# Substitutions in a minibinder against RNA pyrophosphohydrolase

The starting design is a helical minibinder of 91 residues that rests against RNA pyrophosphohydrolase through helices 2, 3 and 4. Every structure and every effect on binding described here is computed, not measured.

Target: MTQVLYGPRLGKEGELRVGCSAVIFDQAREKVLLTQRADNGHWCLPGGHMESGESAAEACEREVLEETGLKVRAKRLLGVYSNPDQLVIYKDGNKAFFVVLNFEAEVLEGEVGLSEETTAFGWFTPDEMDTMPIHANHTLRVRDALREDSPVMR

Starting design: GKEEELKRLEEEVKELYRESKELLSKVESPKDEEAKRRFKEKKHKMVDILSKALDLGMDGKELAELFLQLFEVLKIFFSKYPQERADSEFA

The two are predicted to dock like this:
């Protein structure tokens, strides 16, 4: 089972990777877009691993399109998350230390609204998120999006 | 024109889908980094084309069918490289 462990400088044990996440509000700025993992039922911000040859904004936009079918534009950086005490350990024993770039993104016009049957996603208020199976790092990133002093350095 | 370009984009996605399925069918280990790299190249092209198709106003039914092809090859990819899916939650 993939886990996140914490300990003094534990991140040095992992391969350095860059990730991204997207906070996407609805038009009323009341709900945030989340995706659900099919394998465990957990809810997440759209996002994932940044790949060689793309900008961080491009990675963010690509991950949203891949996961939801929605075309978005990354419009501002909300924060950088690089806690050196954090380590991701995968099921196969591989280890990663992530630096995550969190963006606010907006849905571009003209979305057909790909069938929700083909992707697992939904719109939720921050209050609703408190009662969902969602990793605390994602909840933190949504709270950071609501701060007046973005971008944060974490 | 626009109709001809949309038809070309559709055919290109379908070809990338077929190539991706063939490529992934040969993956026997999550440590196959070359196959992973090749798939990611094809995936990025599919995403770029689908983005263009959205911009050009492709019919929603046709567009949904192409996104289903992308989602299918991604599902296969994540079965072969499970840590790639985990990054969206644990990064």
């Amino acid at each position: 089972m993939t886990q996140v462990l914490y300990g003094p400088r534990l991140g040095k044990e992992g391969e350095l990777r860059v990730g991204c996440s997207a906070v996407i509000f609805d038009q009323a700025r009341e709900k945030v877009l989340l995706t659900q993992r099919a394998d465990n039922g957990h809810w997440c911000l759209p996002g994932g691993h940044m790949e060689s040859g793309e900008s961080a904004a491009e990675a963010c936009e690509r991950e949203v399109l891949e996961e939801t079918g929605l075309k978005v534009r990354a419009k501002r950086l909300l924060g950088v998350y690089s806690n050196p005490d954090q380590l991701v350990i995968y099921k196969d024993g591989n280890k990663a230390f992530f630096v995550v770039l969190n963006f606010e993104a907006e849905v571009l016009e003209g979305e057909v609204g790909l069938s929700e049957e083909t992707t697992a996603f939904g719109w939720f208020t921050p209050d609703e998120m408190d009662t969902m199976p969602i990793h605390a790092n994602h909840t933190l990133r949504v709270r950071d999006a609501l701060r007046e002093d973005s971008p944060v350095m974490r | 024109g626009k109709e001809e370009e949309l038809k070309r984009l559709e055919e290109e996605v379908k070809e990338l889908y077929r190539e991706s399925k063939e490529l992934l069918s040969k993956v026997e280990s999550p440590k196959d980094e070359e196959a992973k790299r090749r798939f990611k190249e094809k995936k990025h092209k599919m995403v770029d084309i689908l983005s263009k198709a959205l911009d050009l106003g492709m019919d929603g039914k046709e567009l949904a069918e192409l996104f289903l092809q992308l989602f299918e090859v991604l599902k296969i990819f994540f079965s072969k490289y499970p840590q790639e899916r985990a990054d969206s939650e644990f990064a």

Binder helix 2 forms salt bridges with target E51, E66 and K71, while helix 3 covers target L65 and L114. Helix 4 and the C-terminus reach a second surface that includes target V4, R37 and Y90.

## The C-terminal end of helix 4

The mutant F90Q ranks worse than the starting design. Binder F90 lies against target T2, V4, V88 and H135, and with glutamine the binder cannot be placed reliably. A polar amide probably suits the valines less well than a phenyl ring.

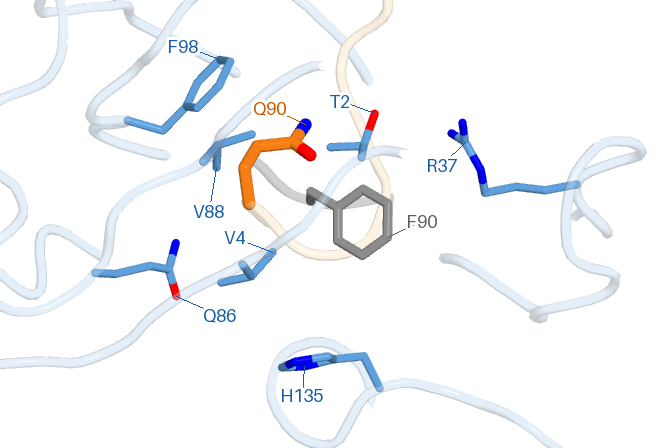
F90Q, with the old side chain gray, the new one orange, and target residues including V4, V88 and H135 blue. Throughout, dashed lines are the polar contacts of just the one model drawn; only those that persist from model to model count as bonds in the text.

With F90N, predicted binding is far weaker than at the start, and the pose is again uncertain. Asparagine is polar and shorter still, so it likely fills even less of the space left by the ring.

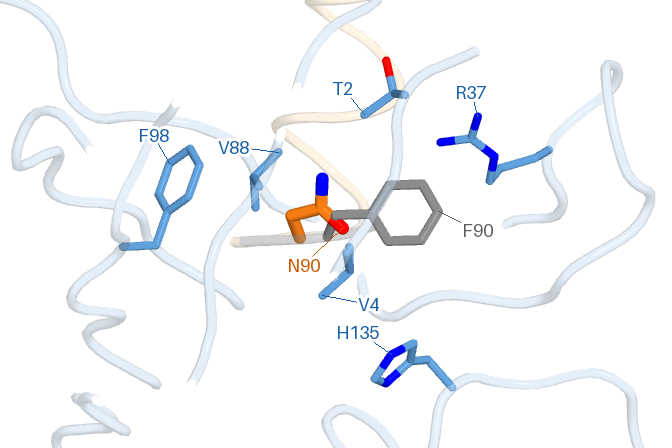
F90N among target T2, V4, V88 and H135.

S51D/F90M is strongly disfavored by the calculation relative to the start. Binder S51, on helix 2, originally hydrogen-bonds to target K71, and methionine at 90 keeps hydrophobicity without the flat ring. No dependable pose emerges, and neither substitution can be blamed alone.

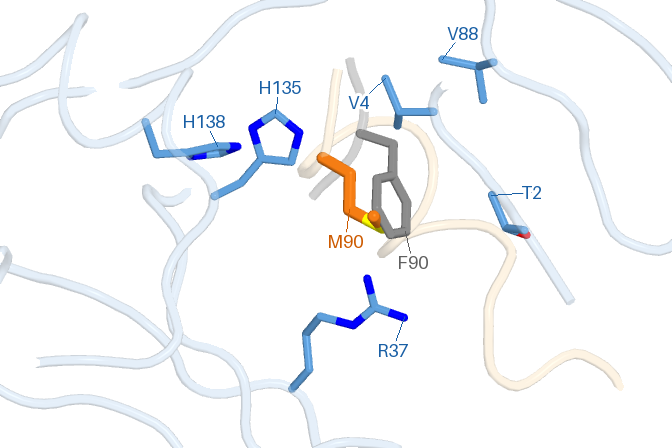
F90M with target V4, V88, H135 and H138.

S88Q outperforms the start in silico and becomes the working design. The binder's serine only grazes the region around target G47, G48 and E67, whereas glutamine rests against E67 and hydrogen-bonds to it. The extra length apparently brings a donor within reach of the carboxylate.

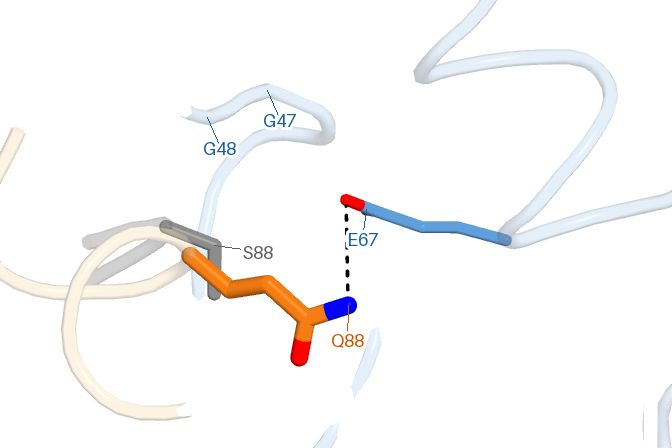
S88Q beside target G47, G48 and E67.

## Helix 4 and the acidic patch facing helix 2

Q83W ranks worse than the working design. In helix 4, binder Q83 touches target Y90, and tryptophan adds target E15, R17 and N94. However, binder K40 and H44 lose target E51, suggesting that the bulky ring shifts the binder at the expense of helix 2.

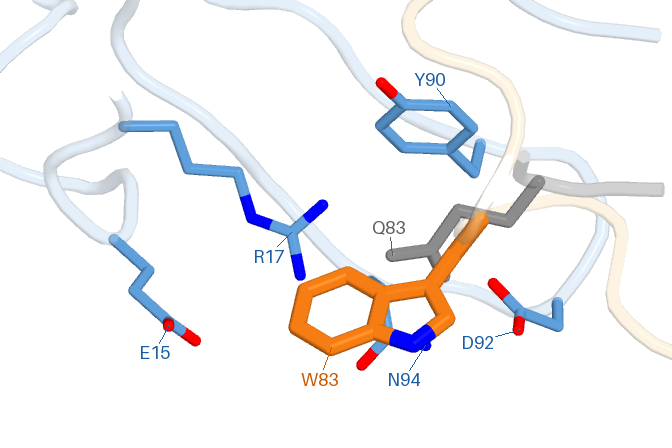
Q83W with target E15, R17, Y90 and N94.

For R85W, the modelled interaction gets much weaker. Binder R85 in helix 4 lies along target R37 and D39, and the mutant has no trustworthy placement. The large indole may fit this polar edge poorly.

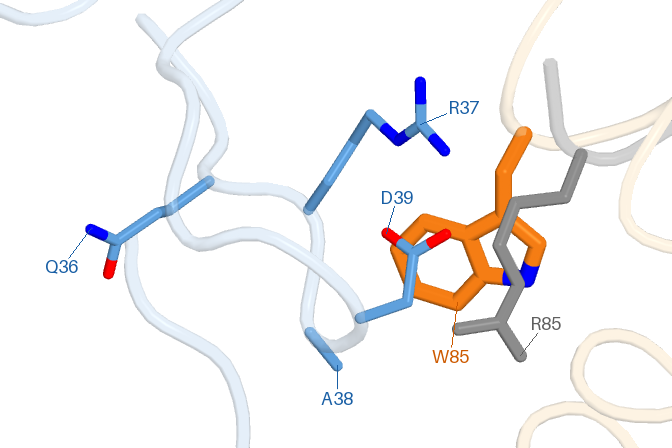
R85W near target R37, A38 and D39.

K43Y/F90I underperforms the working design in silico by a wide margin. It removes both the helix 2 lysine that pairs with target E66 and the ring beside target V4 and V88. The resulting pose is uncertain, and the two effects cannot be separated.

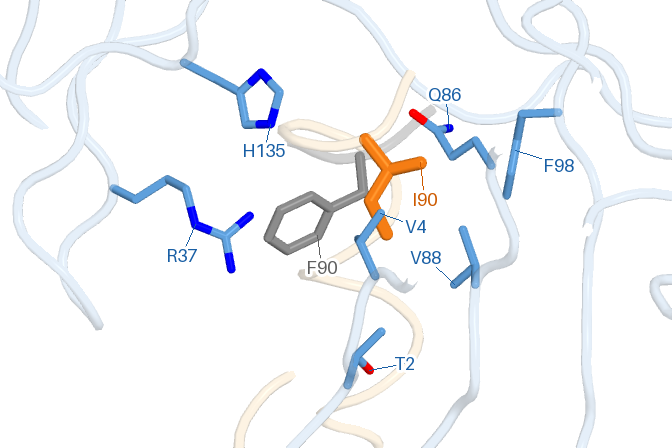
F90I with target T2, V4, V88 and H135.

## Helix 3 and its neighboring helices

A64R is favored by the calculation and joins S88Q in the working design. On helix 3, alanine scarcely reaches target L114, while arginine lies against it. The long aliphatic stem probably supplies packing, and the positive tip may suit nearby target E117.

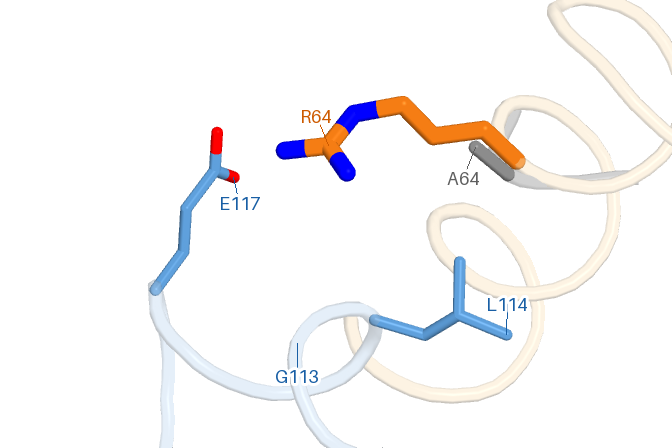
A64R beside target G113, L114 and E117.

With K40Y/L68M, predicted binding is weaker than for the new working design. Methionine on helix 3 gains target T118, but tyrosine on helix 2 gives up the salt bridge to target E51, and binder H44 leaves target R62. The lost charge pair is a plausible cause, though it is not isolated.

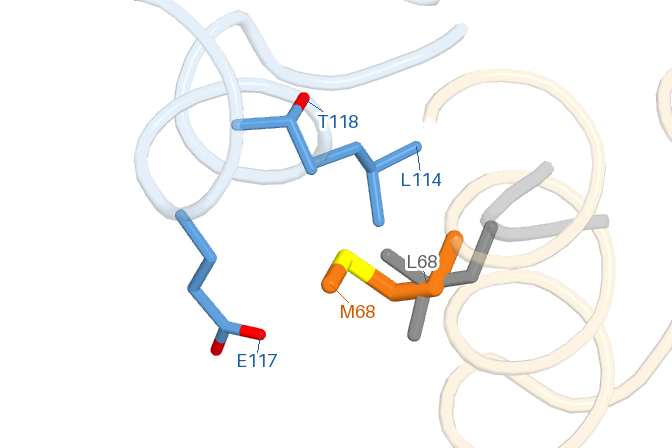
L68M with target L114, E117 and T118.

H44I/D87L ranks far worse. Binder H44 in helix 2 hydrogen-bonds to target E51, and binder D87 in helix 4 to target Y90. Their replacements still touch these partners but cannot make the bonds, and binder Q88 loses its packing against target E67. Either substitution, or both, may be responsible.

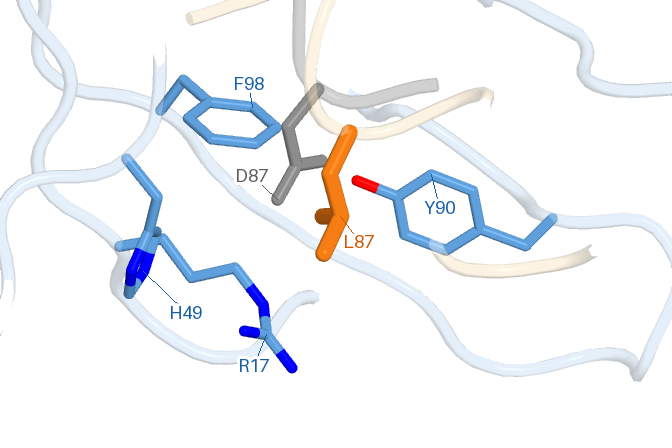
D87L among target R17, H49, Y90 and F98.

L54M leaves predicted binding about the same and is not kept. At this helix 2 position, leucine contacts target E109, and methionine also reaches target K71. Binder D55 ends up near the like-charged target E109, which may offset the added packing.

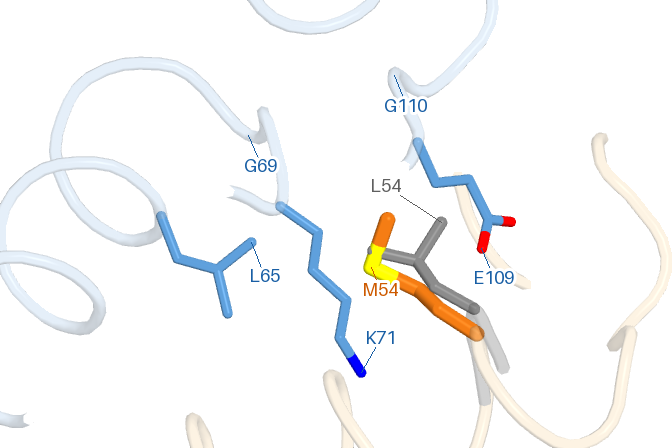
L54M near target K71 and E109.

L74R ranks level with the working design, which stays as it is. The helix 3 leucine already touches target E66. Arginine adds a salt bridge to that residue, a hydrogen bond to its backbone and contact with target E67. The cost of desolvating these charges may cancel the gain.

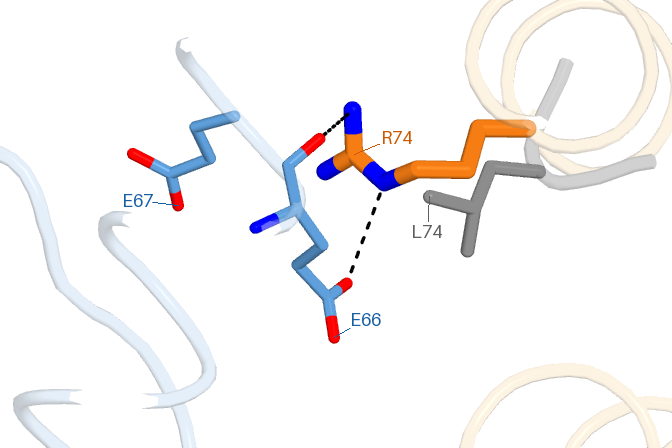
L74R beside target E66 and E67.

R64F makes the modelled interaction much weaker. Phenylalanine still meets target L114, but along helix 3, binder F67 loses that same residue and binder L74 loses target E66. A rigid, uncharged ring may unseat the helix where flexible arginine fits.

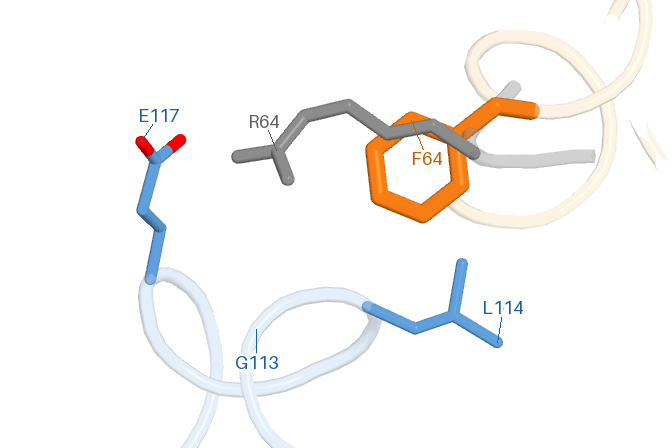
R64F with target G113, L114 and E117.

## Helix 4 along the target loops, with helix 3

E84L is heavily disfavored by the calculation. Binder E84 in helix 4 has no persistent target partner, yet the mutant cannot be positioned with confidence. The contacts do not explain this, although the glutamate might support the binder's local shape.

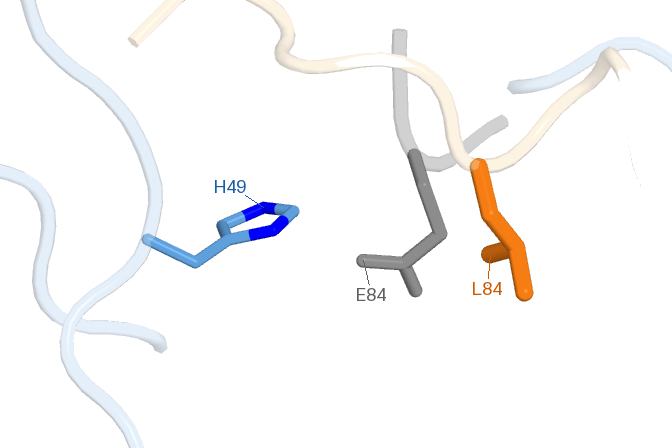
E84L near target H49.

For Q83V, predicted binding is far weaker. Valine keeps the contact with target Y90, while binder L74 loses target E66. That is a small change for so large a drop, and beta-branching may also disturb helix 4.

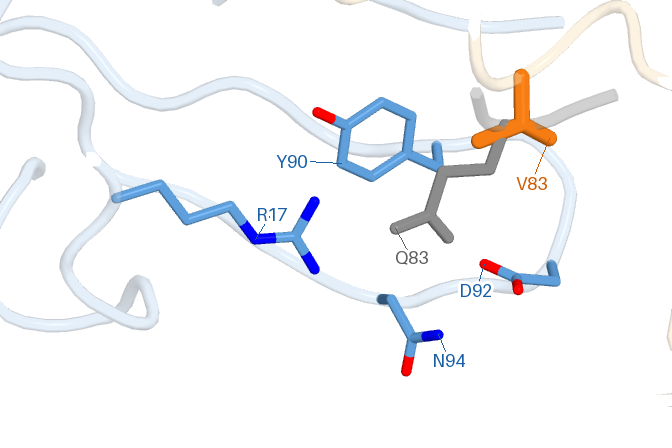
Q83V with target R17, Y90, D92 and N94.

L74R/R85Y outperforms the working design in silico, and both substitutions are carried forward. Binder R74 again engages target E66 and E67. Tyrosine at 85 forgoes a salt bridge to target D39 but stays against target R37 and D39, adding backbone hydrogen bonds involving target R37 and A38. Binder D87 gains a salt bridge to target R17 and a hydrogen bond to target H49, while binder Q88 loses its hydrogen bond to target E67.

Because L74R alone is neutral, the gain appears to depend on R85Y, by itself or through the combination. Tyrosine is smaller than tryptophan and ends in a hydroxyl, which may explain why the two rings fare differently.

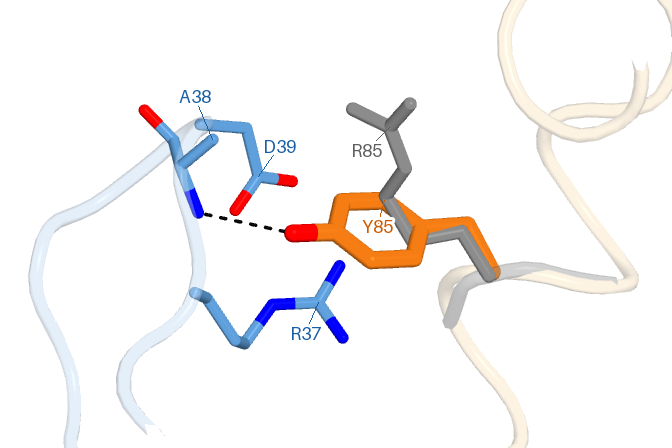
R85Y beside target R37, A38 and D39.

## The end of helix 2

L54M, made on this updated working design, ranks about the same and is not kept. Methionine again adds target K71 to its contact with target E109, and binder D55 again approaches that glutamate. Binder Q88 also loses target E67, so gains and losses seem to balance.

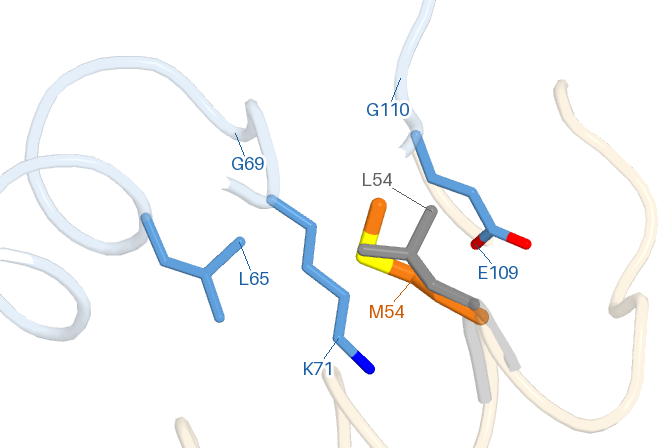
L54M with target L65, K71 and E109.

## The whole interface

The best design overall carries A64R/L74R/R85Y/S88Q. It ranks far better than the start, and its interface is predicted with confidence.

Final design: GKEEELKRLEEEVKELYRESKELLSKVESPKDEEAKRRFKEKKHKMVDILSKALDLGMDGKELRELFLQLFEVRKIFFSKYPQEYADQEFA

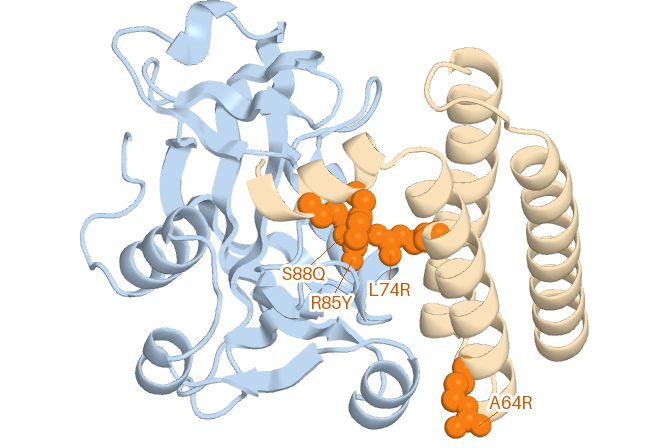
The final complex, with the target pale blue, the binder pale orange, and the side chains of A64R/L74R/R85Y/S88Q as orange spheres.

On binder helix 4, the predictions favor phenylalanine at 90 against target V4 and V88, glutamine at 88 reaching target E67, and tyrosine at 85 along target R37 to D39. They also favor keeping binder Q83 and E84. Acidic binder D87 and E89 pair with target R17 and R37, respectively, although position 89 is never varied.

On helices 2 and 3, the favored design sets positive side chains against target glutamates: binder K40 at E51, binder K43 and R74 at E66, and binder R64 at E117. Binder F67 covers target L65 and L114, and position 54 accepts leucine or methionine.

The predictions argue against polar amides at binder position 90, tryptophan at 83 or 85, valine at 83, leucine at 84 and phenylalanine at 64. Paired mutants also caution, less conclusively, against removing the polar groups at 40, 43, 44 and 87. Added contacts alone do not ensure stronger predicted binding, and this target appears to prefer side chains that reach a compatible partner while leaving the rest of the binder seated.